Our target is a transcriptional regulator of the AraC family from Hymenobacter sp., possibly just one domain of it. Its sequence is MPTASAPPADHTPPAEPEQLRQWQEVALPHLSDIQFGPAELARLLALSERTLYRRLGELAGLTPAAWLRELRLDYARRLLEDGRFSTVSEVAHACGFATAKHFGTLYTERFGRKPSDYRT

We start from a minibinder of 89 residues: ERSEESRELIKIALKVVFINIEKFIKAFKEDGKVTERLRELLKSAKIQYKILARLVKKSPNASEEIKRAFIFLGKVIKVLKKIVKEDEQ

Co-folded model of the target and the binder:
């Protein structure tokens, strides 16, 4: 029984701010580098780490490390869903995870499905 | 089916391969010889290129620009593989 009326003016912010999308585009090609982290991201964006922390907190509600981990896991999910990968280890390394075992743990925790299950 | 999503993945994969190759070249200039980090960078570039190849094959309408970039990156990776192989001798 839906009785709630929509507000007459929708002032909800856009689903994804343009700046966050641009930062994602800058970061994505570097995610395969396991050494690519908050300091490297700040340098690419010409920001101090302090500013990066504040801005990502405001834009996404995440620390830079958590935001980068989310990007890595999302990219891994997109590759797994595409279905054309040789091994789970290949996907893990493509997304900047040191081992397939740790990747599998983080992925399953985040998405509720094992990377190996995409092959079936 | 999801051709827009596949096209986006192809663009990302191209940039990833390109950046991995640039990192290899920079590291090679800095190290002056084949090091463990160069071997790891080559391994990463090869993995990324295989992913790119599968995405490109899945998308038969890929632009001529994408096809040329794909071929070029493959040639560069062959050169990098030869560099690492020759050092193993």
């Amino acid at each position: 029984m839906p009785t709630a009326s929509a507000p007459p003016a929708d002032h909800t912010p856009p689903a994804e701010p343009e700046q966050l999308r641009q930062w994602q585009e800058v970061a994505l090609p570097h995610l395969s580098d396991i050494q690519f982290g908050p300091a490297e991201l700040a340098r690419l964006l010409a920001l101090s780490e302090r500013t990066l922390y504040r801005r990502l907190g405001e834009l996404a509600g995440l620390t830079p490390a958590a935001w980068l981990r989310e990007l890595r896991l999302d990219y891994a999910r997109r590759l797994l869903e595409d279905g054309r990968f040789s091994t789970v280890s290949e996907v893990a390394h493509a997304c900047g995870f040191a081992t397939a075992k740790h990747f599998g743990t983080l992925y399953t925790e985040r998405f509720g499905r094992k990377p190996s299950d995409y092959r079936t | 089916e999801r051709s827009e999503e596949s096209r986006e993945l192809i663009k990302i994969a191209l940039k990833v391969v390109f950046i991995n190759i640039e990192k290899f070249i920079k590291a090679f200039k800095e190290d002056g010889k084949v090091t463990e980090r160069l071997r790891e960078l080559l391994k990463s570039a090869k993995i990324q290129y295989k992913i790119l190849a599968r995405l490109v094959k899945k998308s038969p309408n890929a632009s001529e620009e994408i096809k040329r970039a794909f071929i070029f990156l493959g040639k560069v990776i062959k050169v990098l593989k030869k560099i690492v192989k020759e050092d193993e001798q």

The site runs along the target from L28 to F36 and takes in a second stretch from Y75 to A94, mixing helices with loops and greasy side chains with charged ones. The binder faces it with its first two helices. All the structures here are computer models, and every effect on binding is a prediction drawn from them, with nothing measured. Each trial is compared with the best design so far, which we call the reference. Replacements are always in the binder, and the partners they touch are always the target's.

We begin with V to M at position 16, in helix 1, where the valine rests against P29. In this variant, the binder's predicted hold on the target is much stronger. Methionine keeps P29 and also reaches Y75, so its longer, flexible side chain probably fills space that valine leaves empty. The binder's E5 also gains a salt bridge with R78. This design becomes the reference.

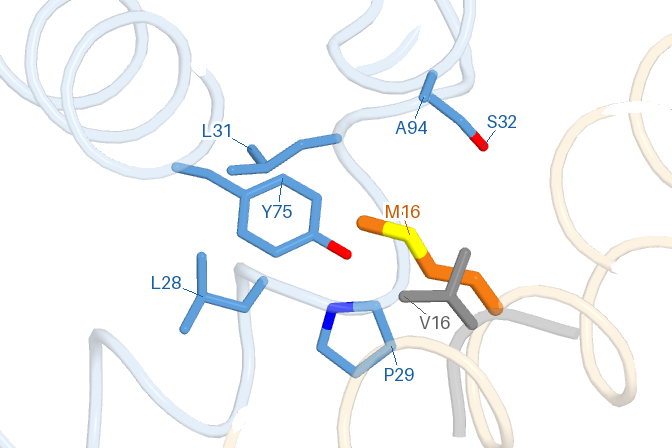
V to M at position 16 near the target's P29 and Y75, with the old side chain gray, the new one orange and target residues blue. Each close-up shows one of several predicted models, with close polar atoms joined by dashes; some don't hold up in repeat predictions, and the text doesn't count them.

Next, in helix 2, come I to Q at position 47, Q to L at 48 and R to Y at 54. The isoleucine touches E90 and H93, the glutamine hydrogen-bonds to the A94 backbone, and the arginine lies along R84 to S86, pairing with E90. Together they make predicted binding much weaker. The model cannot place this binder reliably, so we have no new contacts to read. Losing the arginine's charge is one possible cause.

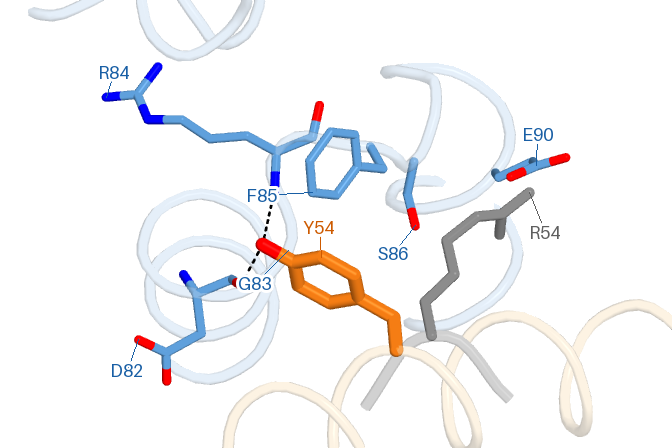
R to Y at position 54, with the target's R84, F85, S86 and E90.

Now take K to R at position 50, a lysine that forms a salt bridge with E90. Computed against the reference, the outcome is essentially flat. Arginine makes the same bridge, suggesting that either positive side chain serves.

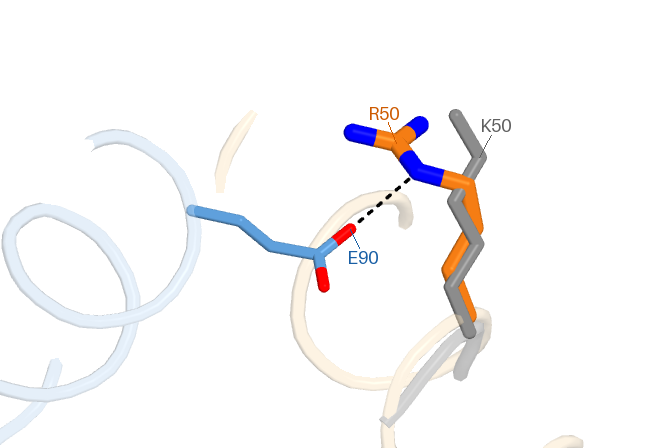
K to R at position 50, beside the target's E90.

We return to the glutamine on A94, with Q to Y at position 48. If the binder takes on this replacement, its engagement will likely be badly impaired. Tyrosine hydrogen-bonds to the backbones of S32 and A94, but the binder's I19 loses H30 and its R54 loses S86. The ring may be too large, nudging both helices out of place.

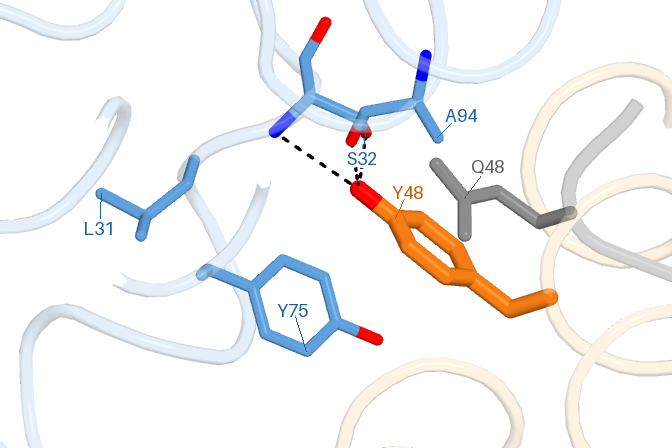
Q to Y at position 48, among the target's L31, S32, Y75 and A94.

The same glutamine goes from Q to R at position 48. The predicted effect is unfavorable. Arginine leaves A94 and hydrogen-bonds to S32 instead. As with tyrosine, new hydrogen bonds do not seem to make up for a larger side chain here.

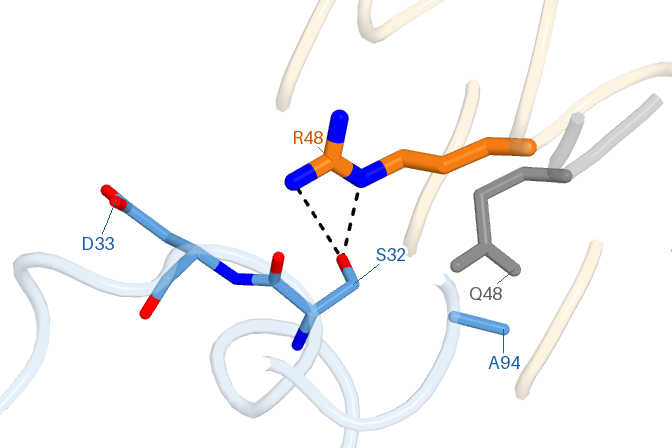
Q to R at position 48, near the target's S32, D33 and A94.

Back in helix 1, we have F to A at position 18, a residue with no lasting target contact. The variant's modelled hold is stronger. Alanine makes no contact either, but the binder's R37 now meets D33 and Q35, and its I51 meets E90. The effect is presumably indirect, perhaps through how the helices settle together. We carry this replacement forward.

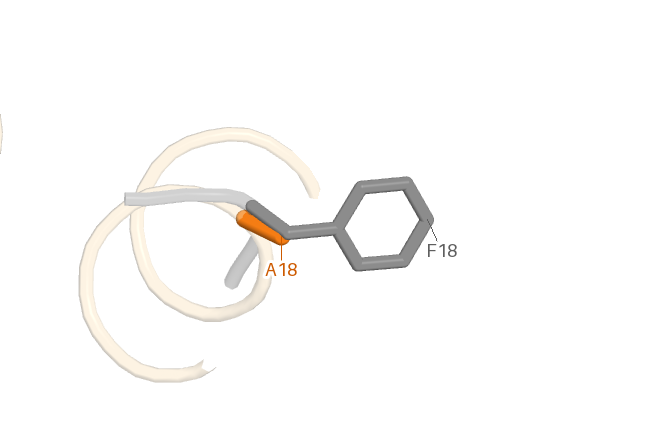
F to A at position 18, with no target residue close enough to draw.

The next trial combines E to R at position 8, Q to A at 48 and E to D at 88. E8 only grazes R78, Q48 now hydrogen-bonds to Y75, and E88, in helix 3, has no steady partner. The set makes little difference to predicted binding. The new arginine still just brushes R78, and neither the alanine nor the aspartate holds a contact, so the bond to Y75 looks dispensable.

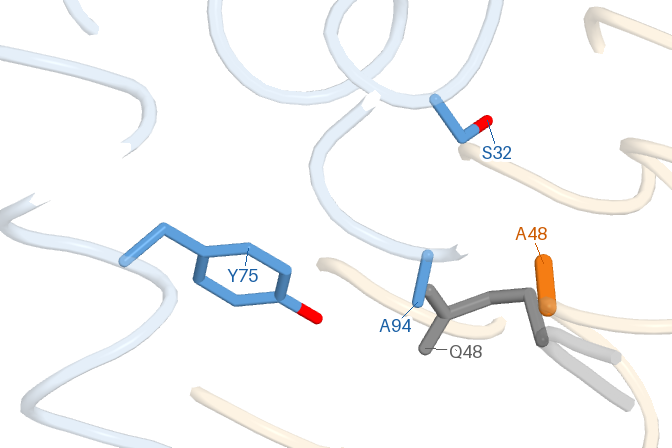
Q to A at position 48, with the target's S32, Y75 and A94.

Consider S to D at position 6, R to S at 37 and I to H at 51. The serine hydrogen-bonds to R84, the arginine engages D33 and Q35, and the isoleucine sits against L79 and E90. Against the reference, the computed outcome is strongly negative. Aspartate pairs with R84 but lies near the like-charged D82, serine loses the arginine's partners, and histidine hardly reaches L79. Charge repulsion and lost packing could both contribute.

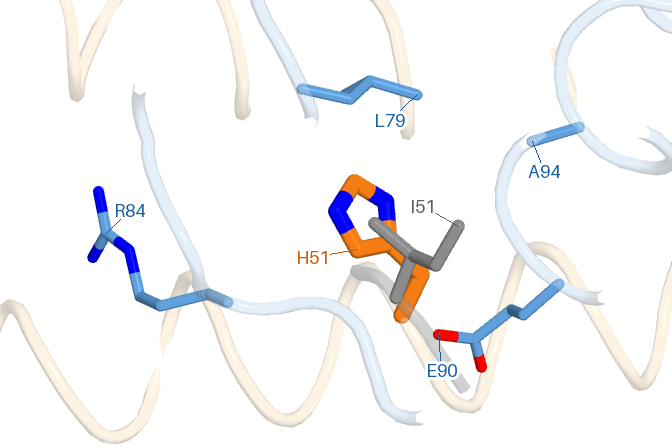
I to H at position 51, near the target's L79, R84 and E90.

Then come A to R at position 13, R to H at 37 and E to N at 40. The alanine skims Y75, R37 holds D33 and Q35, and the glutamate hydrogen-bonds to Q35. With these, engagement will likely be severely impaired. The new arginine bonds to Y75, histidine trades the D33 salt bridge for a hydrogen bond, and asparagine loses Q35. The binder's E5, S6 and L9 all lose contacts, hinting that helix 1 is displaced.

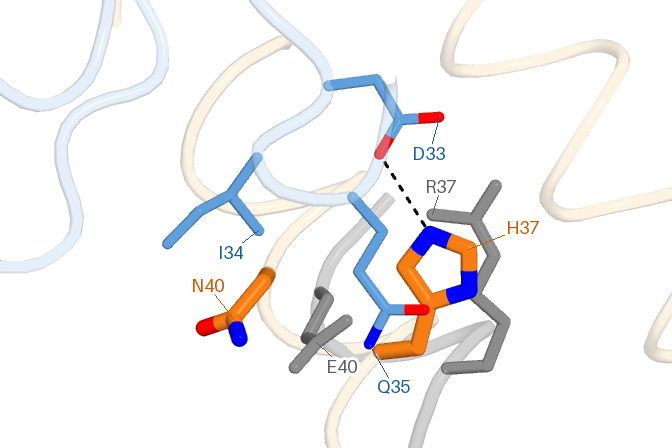
R to H at position 37 and E to N at 40, facing the target's D33, I34 and Q35.

Here is Q to L at position 48 on its own, replacing the glutamine bonded to Y75. The predicted effect is neutral. Leucine nestles against S32 and A94, while its neighbors in helix 2 give up some contacts. A medium-sized greasy residue apparently fits about as well as a polar one.

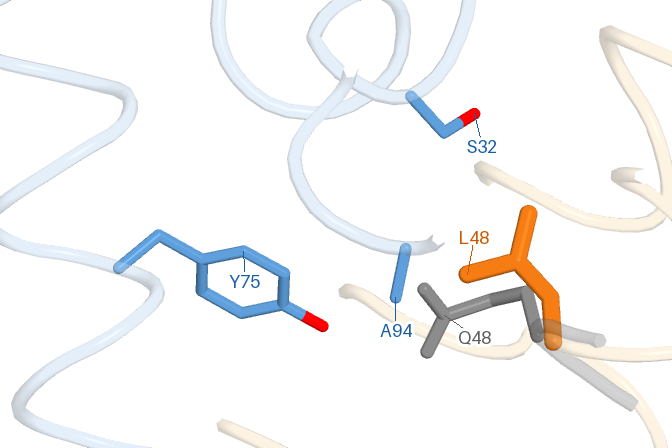
Q to L at position 48, with the target's S32, Y75 and A94.

We move to A to Y at position 13, I to E at 19 and L to M at 55. A13 lightly touches Y75, I19 leans on H30, and L55 meets R84 through packing and a backbone hydrogen bond. The predicted hold is much weaker, and no trustworthy arrangement emerges. Bulk at 13 or charge at 19 might be responsible, but we cannot separate the three.

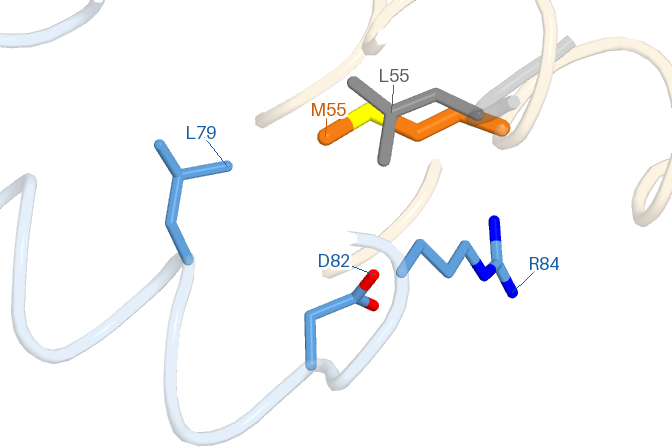
L to M at position 55, near the target's L79, D82 and R84.

Now we combine I to A at position 47, Q to L at 48 and K to S at 58. The isoleucine covers E90, H93 and A94, the glutamine bonds to Y75, and the lysine lies against R84. These make predicted binding stronger. Alanine keeps the isoleucine's partners, leucine rests on A94, and serine largely withdraws from R84, while the binder's M16 gains L31. A closer fit and less positive charge beside R84 are plausible reasons. Leucine alone was neutral, so the gain seems to need at least one of the other two. All three enter the reference.

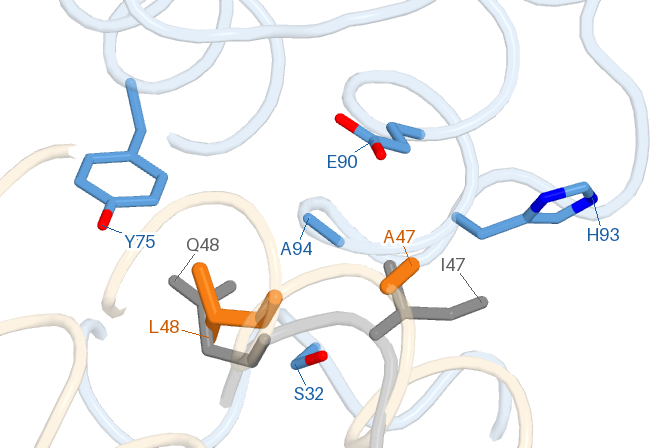
I to A at position 47 and Q to L at 48, by the target's E90, H93 and A94.

Next are E to L at position 5, L to F at 41 and K to V at 50, whose old side chains pair with R78, touch D33 and touch E90, respectively. The computed comparison is strongly negative. Leucine cannot form the salt bridge, phenylalanine scarcely meets D33, and valine stays on E90 without a charge. Greasy replacements may collectively be a poor match for these charged partners.

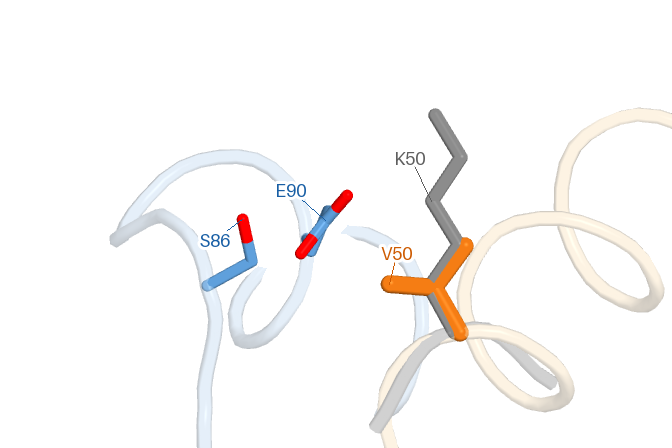
K to V at position 50, near the target's S86 and E90.

Take R to K at position 37, the arginine engaging D33 and Q35. With this replacement, engagement will likely be preserved. Lysine keeps Q35 but drops the salt bridge to D33, which suggests that this bridge is not essential.

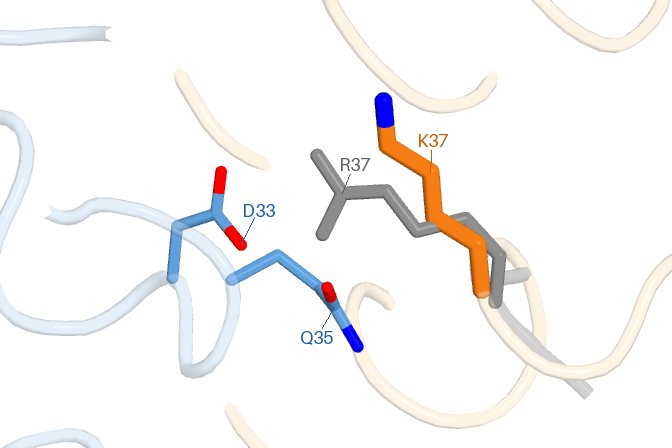
R to K at position 37, facing the target's D33 and Q35.

Another set brings N to L at position 20, E to N at 40 and A to F at 47. N20 touches S32, E40 meets I34 and Q35, and A47 sits on E90, H93 and A94. The predicted effect is about neutral. Leucine adds D33, asparagine loses Q35, and phenylalanine keeps E90 and H93 but leaves A94. Gains and losses may cancel, and position 47 apparently has room for a ring.

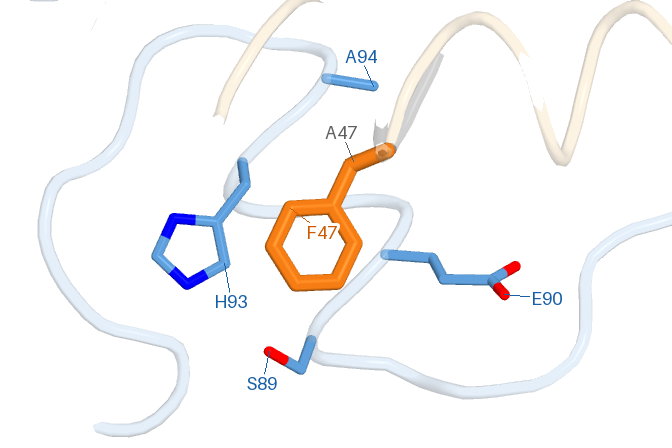
A to F at position 47, with the target's E90, H93 and A94.

Now L to Q at position 55, where leucine lies against R84. The modelled hold is essentially unchanged. Glutamine lies there too, so this contact probably does not depend on a greasy side chain.

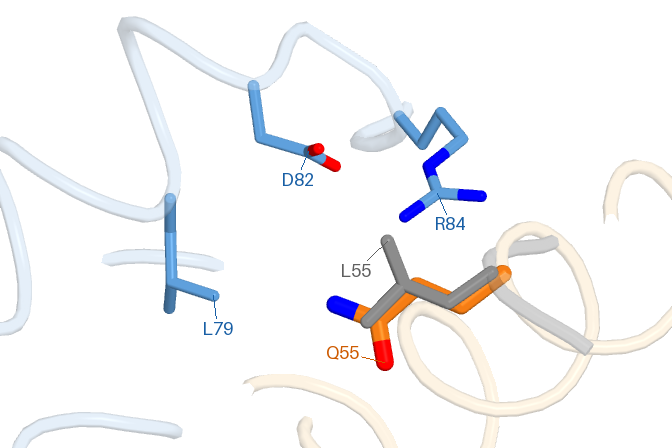
L to Q at position 55, near the target's L79, D82 and R84.

We turn to N to F at position 20, the asparagine on S32. This makes predicted binding weaker. The ring touches S32 and D33, but the binder's M16 loses L31, K23 loses H30, and R37 loses D33. Since leucine was tolerated, albeit in company, the ring's bulk may be crowding this loop.

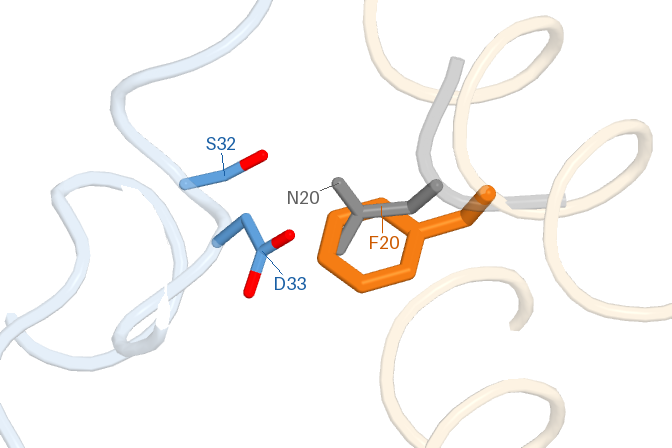
N to F at position 20, beside the target's S32 and D33.

Then I to L at position 12, which packs against L28 and Y75. The computed outcome is flat. Leucine keeps both and adds P29, while the binder's E5 and L9 each lose a partner. The two similar hydrophobic side chains seem interchangeable here.

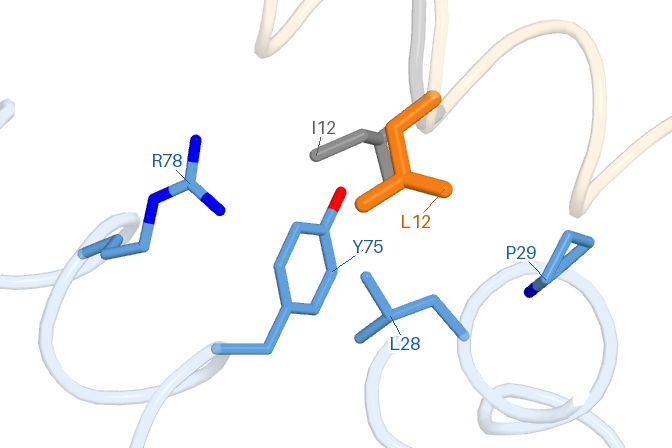
I to L at position 12, among the target's L28, P29, Y75 and R78.

Consider M to W at position 16, E to I at 40 and S to Q at 44. The methionine touches P29, L31, S32 and Y75, the glutamate meets I34 and Q35, and the serine bonds to the backbones of S32 and H93. With these, engagement will likely be greatly impaired. Tryptophan spreads to L28, A94 and C95, yet isoleucine loses Q35, glutamine loses S32, and the binder's R37 lets go of D33 and Q35. The larger side chains may push the target's loop away, though none is tested alone.

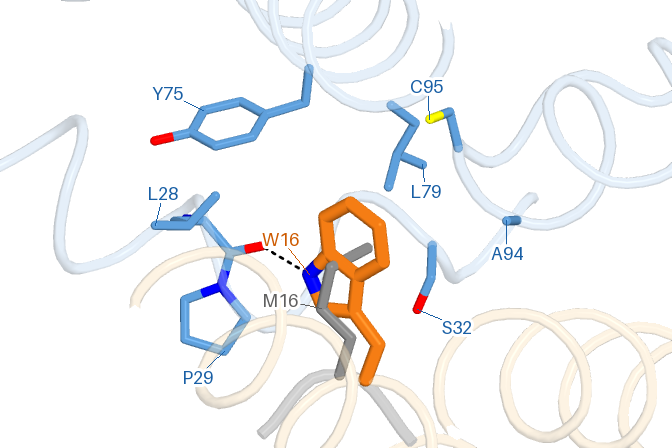
M to W at position 16, with the target's L28, P29, S32, Y75, A94 and C95.

The best design overall carries V to M at position 16, F to A at 18, I to A at 47, Q to L at 48 and K to S at 58. It is predicted to bind much better than the start, with a confidently modelled interface. Its sequence is ERSEESRELIKIALKMVAINIEKFIKAFKEDGKVTERLRELLKSAKALYKILARLVKSSPNASEEIKRAFIFLGKVIKVLKKIVKEDEQ

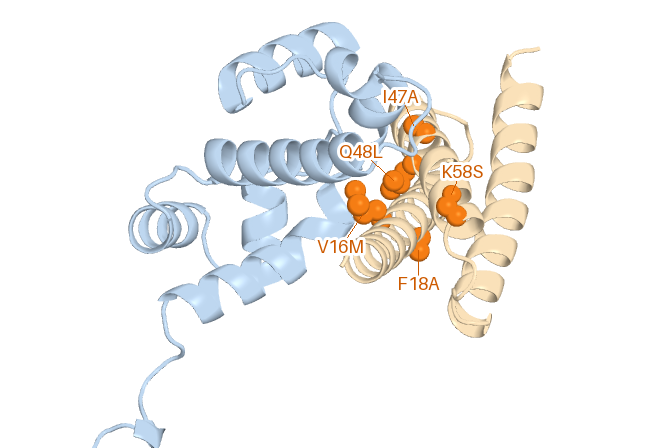
The whole final complex, with the target pale blue, the binder pale orange and side chains that differ from the start as orange spheres.

So what does this target want? The predictions favor a hydrophobic face on helix 1, with positions 9, 12, 16 and 19 covering the target's L28 to S32 and Y75. Methionine at 16 is the clearest single gain, and alanine at 18 helps indirectly. On helix 2, the favored design has alanine at 47 and leucine at 48 against A94, isoleucine at 51 on L79, F85 and V91, and serine at 58 near R84. Around these it keeps complementary charges, with the binder's E5 facing R78, K23 and R37 facing D33, and R54 facing E90, although their individual worth is uncertain. Positions 12, 37, 50 and 55 tolerate modest substitutions. The predictions argue against tyrosine or arginine at 48 and phenylalanine at 20, and more tentatively against stripping several charged or polar partners at once. On this surface they favor side chains that fit without dislodging their neighbors.